# Side-chain swaps at a nanobody interface with hibernation-promoting factor

## The starting interface

The starting design is a 118-residue nanobody that sits against a helix and a neighboring strand of its target, a gammaproteobacterial ribosome hibernation-promoting factor of the HPF/YfiA family. All structures and binding effects here are computed rather than measured, and may be mistaken.

Target sequence: MDVTDALRDYVGEKLSRLERHFDKITNVQVIMEVEKLKQKIEATLRIAGGEIVANAEHEDMYAAIDLLIDKLDRQ

Starting nanobody: EVQLVESGGGLVQPGGSLRLSCTASGMDVSYNEIGWYRQAPGNQRELAATISNTGFTIYADSVKGRFTISRDKNTVYLQMNSLKPEDTAVYYCHLRIKDRGGSSSHYWGQGTQVTVSS

Modelled complex:
Amino acid sequence: MDVTDALRDYVGEKLSRLERHFDKITNVQVIMEVEKLKQKIEATLRIAGGEIVANAEHEDMYAAIDLLIDKLDRQ
Amino acid sequence: EVQLVESGGGLVQPGGSLRLSCTASGMDVSYNEIGWYRQAPGNQRELAATISNTGFTIYADSVKGRFTISRDKNTVYLQMNSLKPEDTAVYYCHLRIKDRGGSSSHYWGQGTQVTVSS
């Protein structure tokens, strides 16, 4: 898997904004997959009251991350 | 001077387990990105798992559910379960330190060989 510094920083930046929306995030796990035509990302957030899981895919990984964050924001 | 020392590699049958460790010396790296990359012969080095400077974990999908990264102070561990021949590679400990200008310095261990074969 080819995950760059910029991608990891982008994910970290976007996830840090979510802390305002959830009661005490204690753990975050991200899974990334890079395929020719699809970029996939999954996140599992451990929060007060349980876990939240979301995933997204897109032709561009930055777009996939944006979609993932939108899904997490709606929960 | 930062130095990374890996251990734990070896030869194992498919389905087996290994635990890699990497200890950083020369500075406190508790708040730096540290993890594991791997390189099979003829391939480019790729991420297996890393712990970000803010503490979240990133895994490649190819190791999802089988590898677990953890850290205790200056030592990072990679627990590798349900190993497959495709996991055969040299595993490198990787440390990333961001400088004040936004650029990063990258440090690599010497690598430890993992071979999964019947």
């Amino acid at each position: 898997m080819d995950v760059t510094d910029a991608l990891r920083d982008y994910v970290g930046e976007k996830l840090s904004r979510l802390e305002r929306h959830f009661d005490k995030i204690t753990n975050v796990q991200v899974i990334m997959e890079v395929e020719k035509l699809k970029q996939k990302i999954e996140a599992t957030l451990r929060i007060a009251g349980g876990e939240i899981v979301a995933n997204a895919e897109h032709e561009d990984m930055y777009a996939a991350i944006d979609l993932l964050i939108d899904k997490l924001d709606r929960q | 001077e930062v130095q990374l020392v890996e251990s734990g590699g070896g030869l194992v049958q498919p389905g087996g387990s290994l635990r890699l460790s990497c200890t950083a010396s020369g500075m406190d790296v508790s708040y730096n990105e540290i993890g594991w990359y791997r390189q099979a012969p003829g391939n480019q080095r790729e991420l297996a798992a890393t712990i970000s400077n803010t503490g979240f974990t990133i895994y490649a999908d190819s190791v999802k559910g089988r590898f677990t990264i953890s850290r205790d102070k200056n030592t990072v561990y990679l627990q590798m379960n349900s190993l497959k021949p495709e996991d055969t590679a040299v595993y490198y400990c990787h440390l990333r330190i961001k400088d004040r200008g936004g650029s990063s310095s990258h440090y690599w261990g010497q690598g430890t060989q993992v071979t999964v074969s019947s």

Residues are numbered sequentially along each chain, not by an antibody scheme. In the binder's CDR2, Thr57 and Tyr59 form backbone hydrogen bonds with the target strand at Val28, Val30 and Met32, while Phe56 and Ile58 contact both strand and helix. Binder Glu33 and Tyr37 engage target Arg8, and the CDR3 residues Arg96, Lys98 and His106 face target Asp5 and Asp9. Each variant is compared with the parent sequence, meaning the best design up to that point.

## CDR2 between the target helix and strand

The swap F56H underperforms the parent sequence by a wide margin in silico. Binder Phe56 lies against target Val11, Gly12, Leu15, Val28 and Val30, and the smaller, more polar histidine probably suits this hydrophobic patch poorly. The variant has no reliable pose, so its own contacts are unknown.

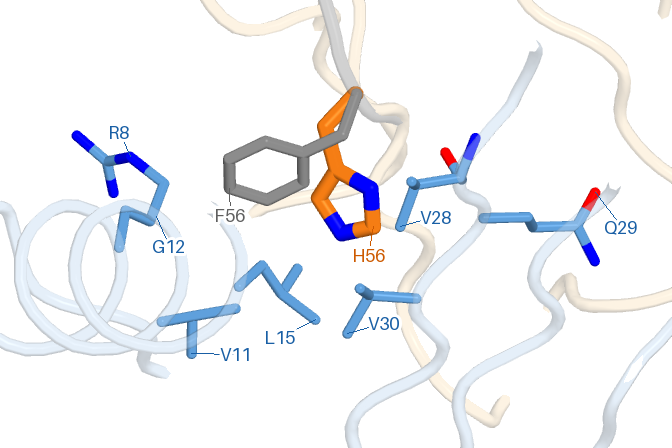
F56H is overlaid on the parent pose, with the old side chain in gray, the new one in orange and target residues, including Val11, Leu15 and Val28, in blue. Throughout, dashed lines are the polar contacts of just the one model drawn; only those that persist from model to model count as bonds in the text.

Together, T50D and I58S are computed to be strongly unfavorable. Binder Thr50 only grazes target Arg8, whereas Ile58 rests on target Arg8 and Met32. Serine would give up much of that nonpolar contact, and aspartate would add a charge beside it, but the complex is too uncertain to show which matters.

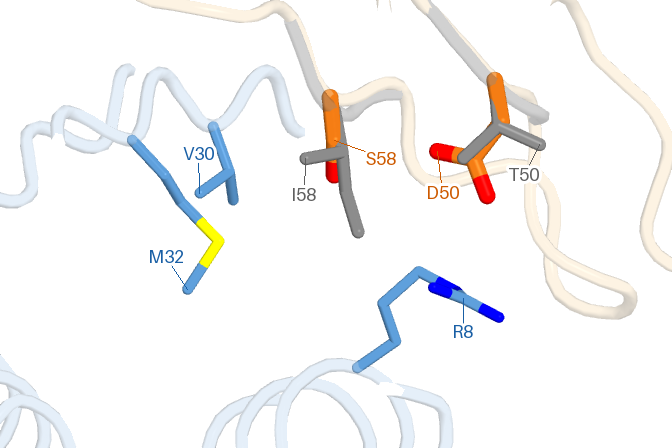
I58S and T50D are overlaid on the parent pose near target Arg8, Val30 and Met32.

A variant carrying F56G, Y59D and K98R also underperforms severely in silico, and cannot be placed with confidence. It removes the binder rings that cover the hydrophobic patch and target Gln29, and reshapes the cation paired with target Asp9. Lost aromatic packing is a plausible cause, although no swap is isolated.

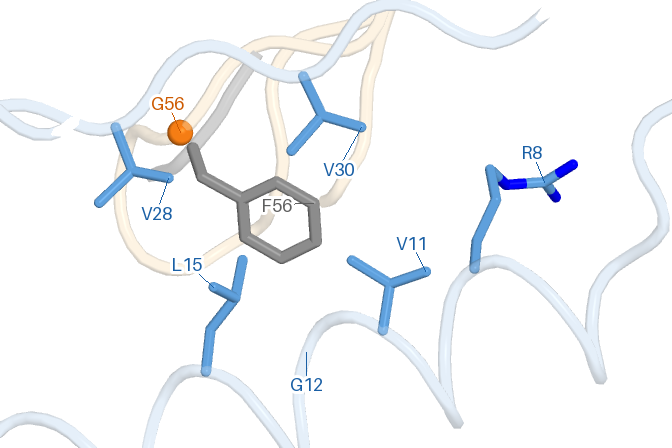
F56G is superimposed on the parent pose among target Val11, Gly12, Leu15, Val28 and Val30.

For I58A with R96P, the computed effect is highly unfavorable. Alanine shortens the side chain that reaches target Arg8 and Met32. Proline cannot make the salt bridges from binder Arg96 to target Asp5 and Asp9, and may also distort CDR3. No dependable pose emerges.

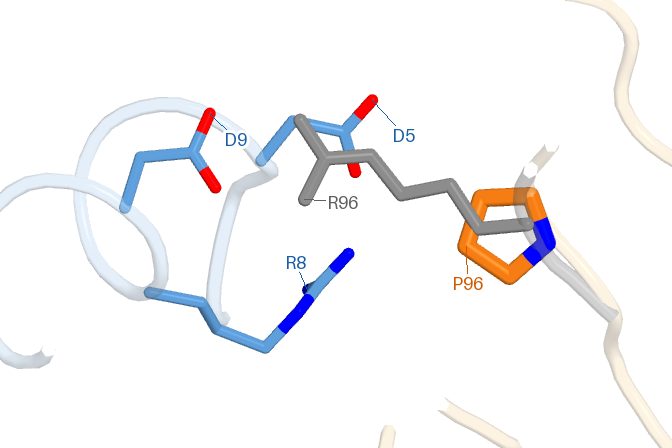
R96P is overlaid on the parent pose beside target Asp5, Arg8 and Asp9.

The pair F56A and R96G greatly underperforms in silico, leaving the binding mode unresolved. The swaps cut back the binder side chains that serve the hydrophobic patch and the two target aspartates, so two separate anchors are probably weakened at once.

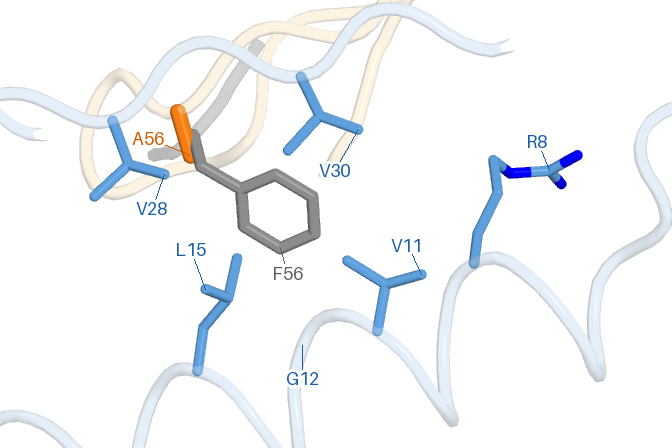
F56A is shown on the parent pose with target Val11, Leu15, Val28 and Val30.

On its own, T57E is computed to be favorable. Binder Glu57 keeps the backbone hydrogen bonds that threonine makes with target Val28 and Val30. It also hydrogen-bonds to target Asn27 and Gln29 and lies against the latter. The longer side chain apparently reaches the strand's amide groups, which are good donors for a carboxylate. T57E enters the parent sequence.

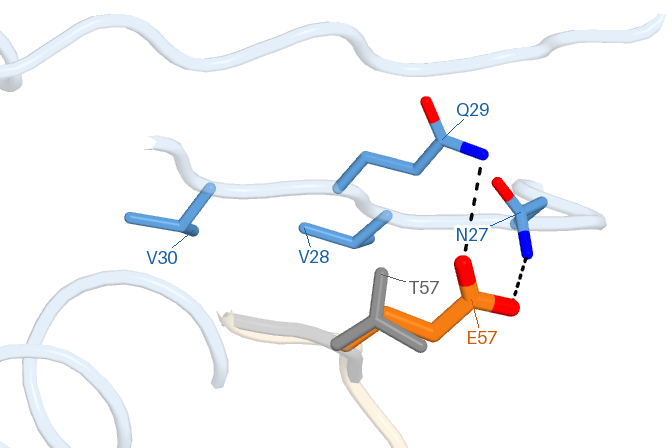
T57E is shown alongside target Asn27, Val28, Gln29 and Val30.

## CDR2 and the charged contacts around it

Combining I58R, Y59N and K98H gives a variant that underperforms heavily in silico and has no trustworthy pose. Binder Arg58 would bring a positive charge close to target Arg8, and Asn59 would offer less surface to target Gln29. A mostly neutral histidine is also unlikely to preserve the salt bridge to target Asp9. Any of these could contribute.

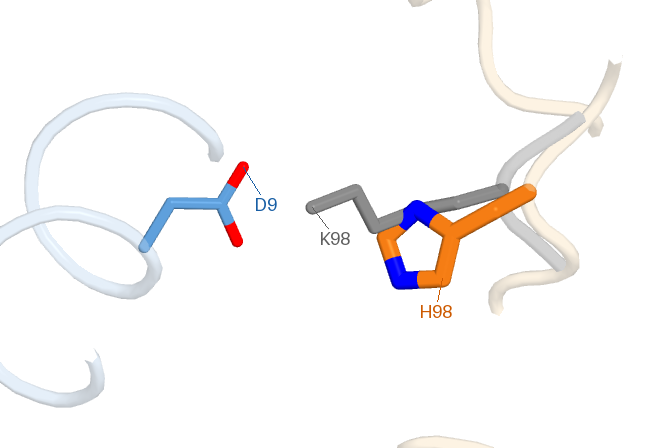
K98H is overlaid on the parent pose next to target Asp9.

The set F56G, R96G and S104Y is computed to be very unfavorable. The binder again loses its ring at the hydrophobic patch and its arginine at the aspartates. Tyrosine in place of binder Ser104, which only brushes target Asp5, evidently does not compensate, and its contacts cannot be assigned.

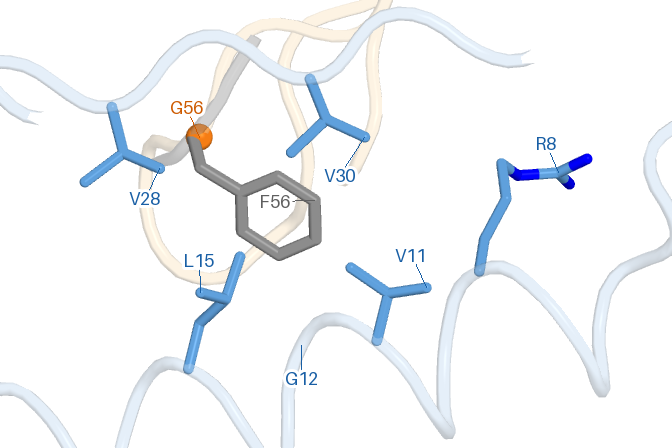
F56G is placed on the parent pose near target Val11, Gly12, Leu15 and Val28.

With F56Y and R96Y, the design underperforms its parent sequence sharply in silico. The first swap keeps the ring at the hydrophobic patch and adds a hydroxyl, while the second removes the charge that pairs with target Asp5 and Asp9. The charge loss is the larger chemical change and may be responsible, but there is no reliable pose to confirm it.

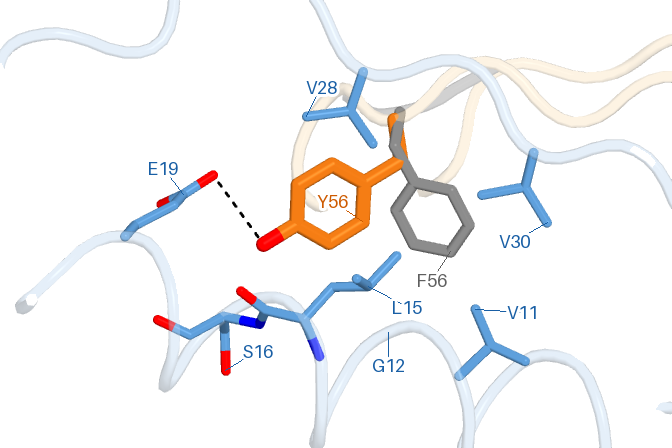
F56Y is shown with target Val11, Gly12, Leu15, Ser16, Glu19, Val28 and Val30.

E57S plus I58D is computed to be markedly unfavorable, and the placement of the binder is uncertain. Serine is probably too short to retain the bonds from binder Glu57 to target Asn27 and Gln29. Aspartate could in principle pair with target Arg8, but it sacrifices the nonpolar surface that binder Ile58 presents to that residue and to target Met32.

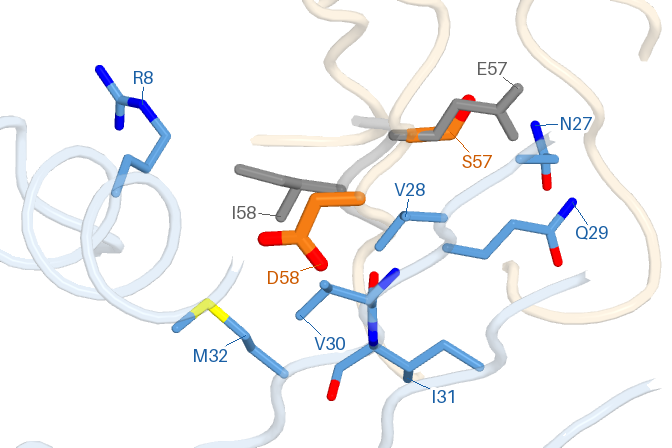
E57S and I58D are overlaid on the parent pose with target Arg8 and the strand from Asn27 to Met32.

The variant with E33L and F56E underperforms by a large margin in silico and yields no credible complex. Leucine cannot replace the salt bridge from binder Glu33 to target Arg8. Glutamate at binder position 56 would put a charge among the target's valines and leucine, where shedding its water is likely to be costly.

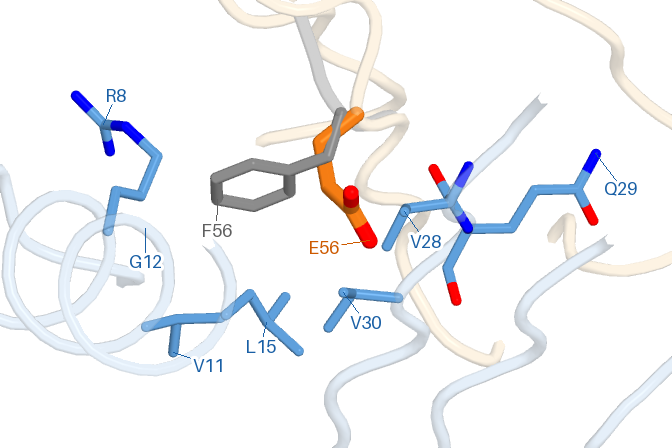
F56E is superimposed on the parent pose among target Val11, Leu15, Val28 and Val30.

## The helix face and the strand edge

Made together, T54K, S103K and S104N are computed to be favorable. Binder Thr54 scarcely reaches target Ser16, whereas Lys54 lies along target Gly12, Glu13 and Ser16 and forms a salt bridge with Glu13. Binder Asn104 turns a marginal contact with target Asp5 into a hydrogen bond, and position 103 has no persistent contact before or after. Binder Phe56 also exchanges its contacts with target Val11 and Val30 for Ser16 and Glu19. The new polar pairings plausibly explain the gain, though their shares cannot be separated. All three swaps are carried forward.

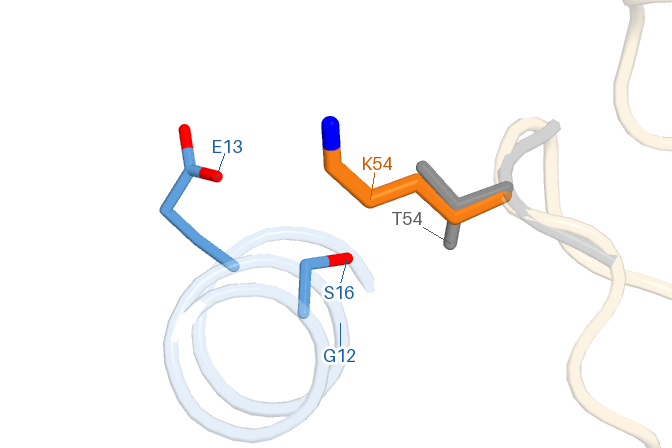
T54K is shown against target Gly12, Glu13 and Ser16.

The combination of E33D, Y59F and R96H underperforms badly in silico, with no well-defined pose. Aspartate shortens the binder's reach to target Arg8, phenylalanine drops a hydroxyl from the ring beside target Gln29, and histidine largely gives up the charge facing target Asp5 and Asp9. Weakened salt bridges are a reasonable but untested explanation.

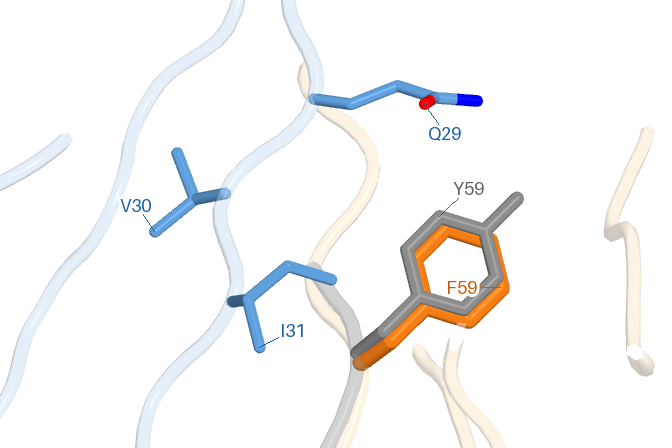
Y59F is shown beside target Gln29, Val30 and Ile31.

A variant with Y59I, R96K and H106Y is computed to be unfavorable, though less drastically. Binder Ile59 retains the backbone bonds and the contact with target Gln29. Binder Lys96 keeps both salt bridges and avoids the arginine's close approach to target Arg8. Binder Tyr106 preserves the hydrogen bond to target Asp5 and adds packing there, and binder Asp61 gains contact with target Ile31. These contacts do not explain the decline.

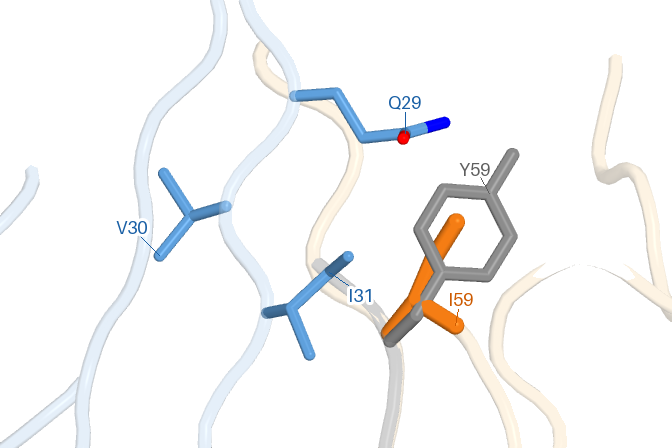
Y59I is shown next to target Gln29, Val30 and Ile31.

S52T with F56Y outperforms the parent sequence in silico. Binder Tyr56 keeps the ring's contacts with target Gly12, Leu15, Ser16, Glu19 and Val28, and adds hydrogen bonds to Glu19 and the backbone of Ser16. Binder position 52 makes no lasting contact in either form, so the hydroxyl is the likelier source of the gain, although it is not tested alone. The earlier F56Y variant differs in carrying R96Y and in predating the ring's shift toward Ser16 and Glu19, and either could account for the contrast. Both swaps join the parent sequence.

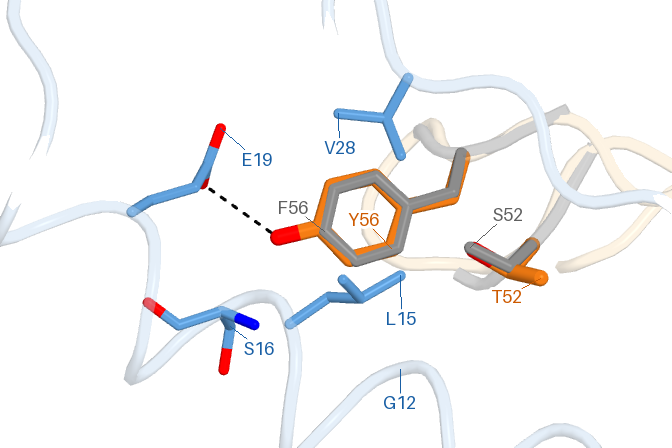
F56Y and S52T are shown with target Gly12, Leu15, Ser16, Glu19 and Val28.

For Y56H, E57I and R96Y together, the computed effect is strongly unfavorable, and no pose is reliable. The binder has a smaller ring to set against the helix, no side-chain hydrogen bonds for target Asn27 and Gln29, and less positive charge facing the aspartates. The loss may therefore be spread across the interface.

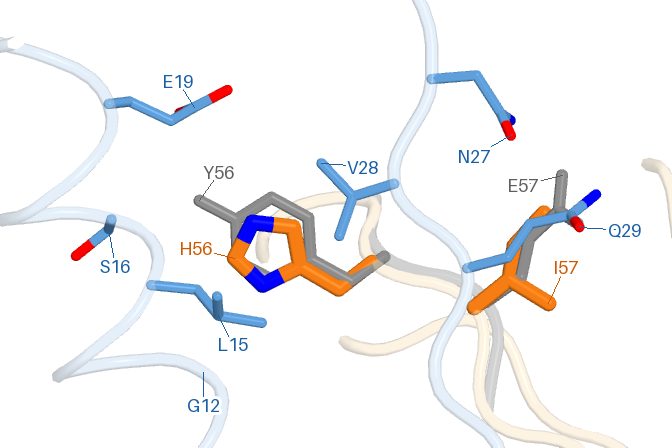
Y56H and E57I are overlaid on the parent pose near target Leu15, Ser16, Glu19, Asn27 and Gln29.

Pairing T50E with K98N produces a variant that underperforms substantially in silico. Binder Glu50 replaces a glancing contact with packing and a salt bridge on target Arg8. However, binder Ile58 loses its contact with that arginine, and Asn98 loses the lysine's salt bridge to target Asp9. The new ion pair appears not to repay these losses, perhaps because Arg8 already has a partner in binder Glu33.

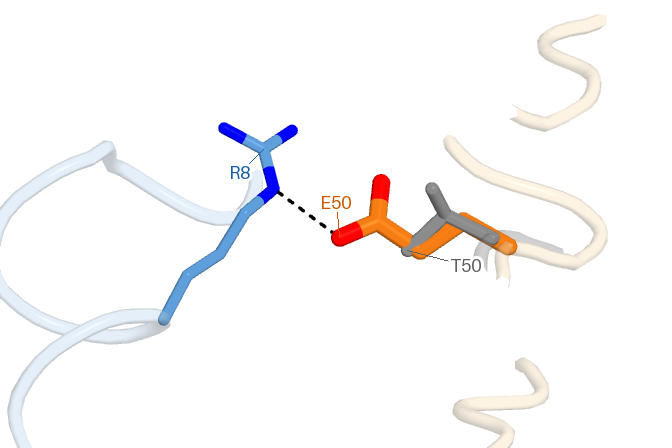
T50E is shown with target Arg8.

## The whole interface

The best design is the variant that introduces S52T and F56Y, and it also carries T54K, E57 from the T57E swap, S103K and S104N. It far outperforms the starting design in silico, and its interface is predicted with confidence.

Final nanobody: EVQLVESGGGLVQPGGSLRLSCTASGMDVSYNEIGWYRQAPGNQRELAATITNKGYEIYADSVKGRFTISRDKNTVYLQMNSLKPEDTAVYYCHLRIKDRGGKNSHYWGQGTQVTVSS

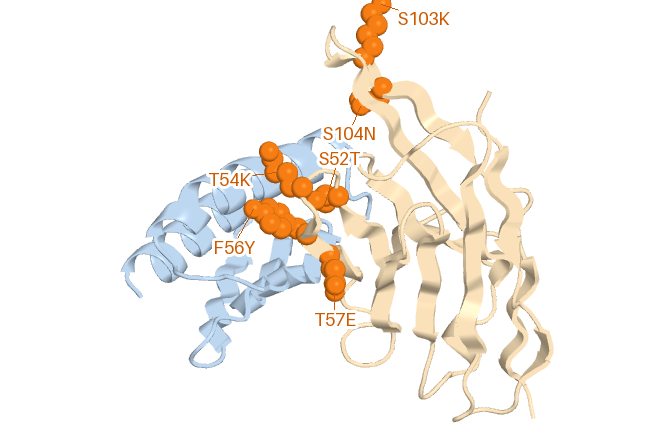
The final complex is shown with the target in pale blue, the binder in pale orange and the side chains that differ from the start as orange spheres.

The predictions favor a binder that pairs its backbone with the target strand through positions 57, 59 and 61. Along that stretch they prefer Glu57 for target Asn27 and Gln29, a hydrophobic Ile58 for target Arg8 and Met32, and Tyr59 over target Gln29. Binder position 56 calls for a large aromatic ring, with tyrosine suitable where it can reach target Ser16 and Glu19.

Around this core, the predictions favor complementary charges: binder Glu33 for target Arg8, binder Lys54 for target Glu13, and binder Arg96 and Lys98 for the target's Asp5 and Asp9 patch. Binder Asn104 and His106 add hydrogen bonds to Asp5.

The changes to avoid are histidine or a small or charged residue at binder position 56, a small or charged residue at 58, and loss of positive charge at 96 or 98. Apart from F56H, these warnings rest on combined swaps and are less certain for any single position. In the favorable variants, new polar contacts are added while the aromatic anchor, strand pairing and salt bridges to the helix stay in place.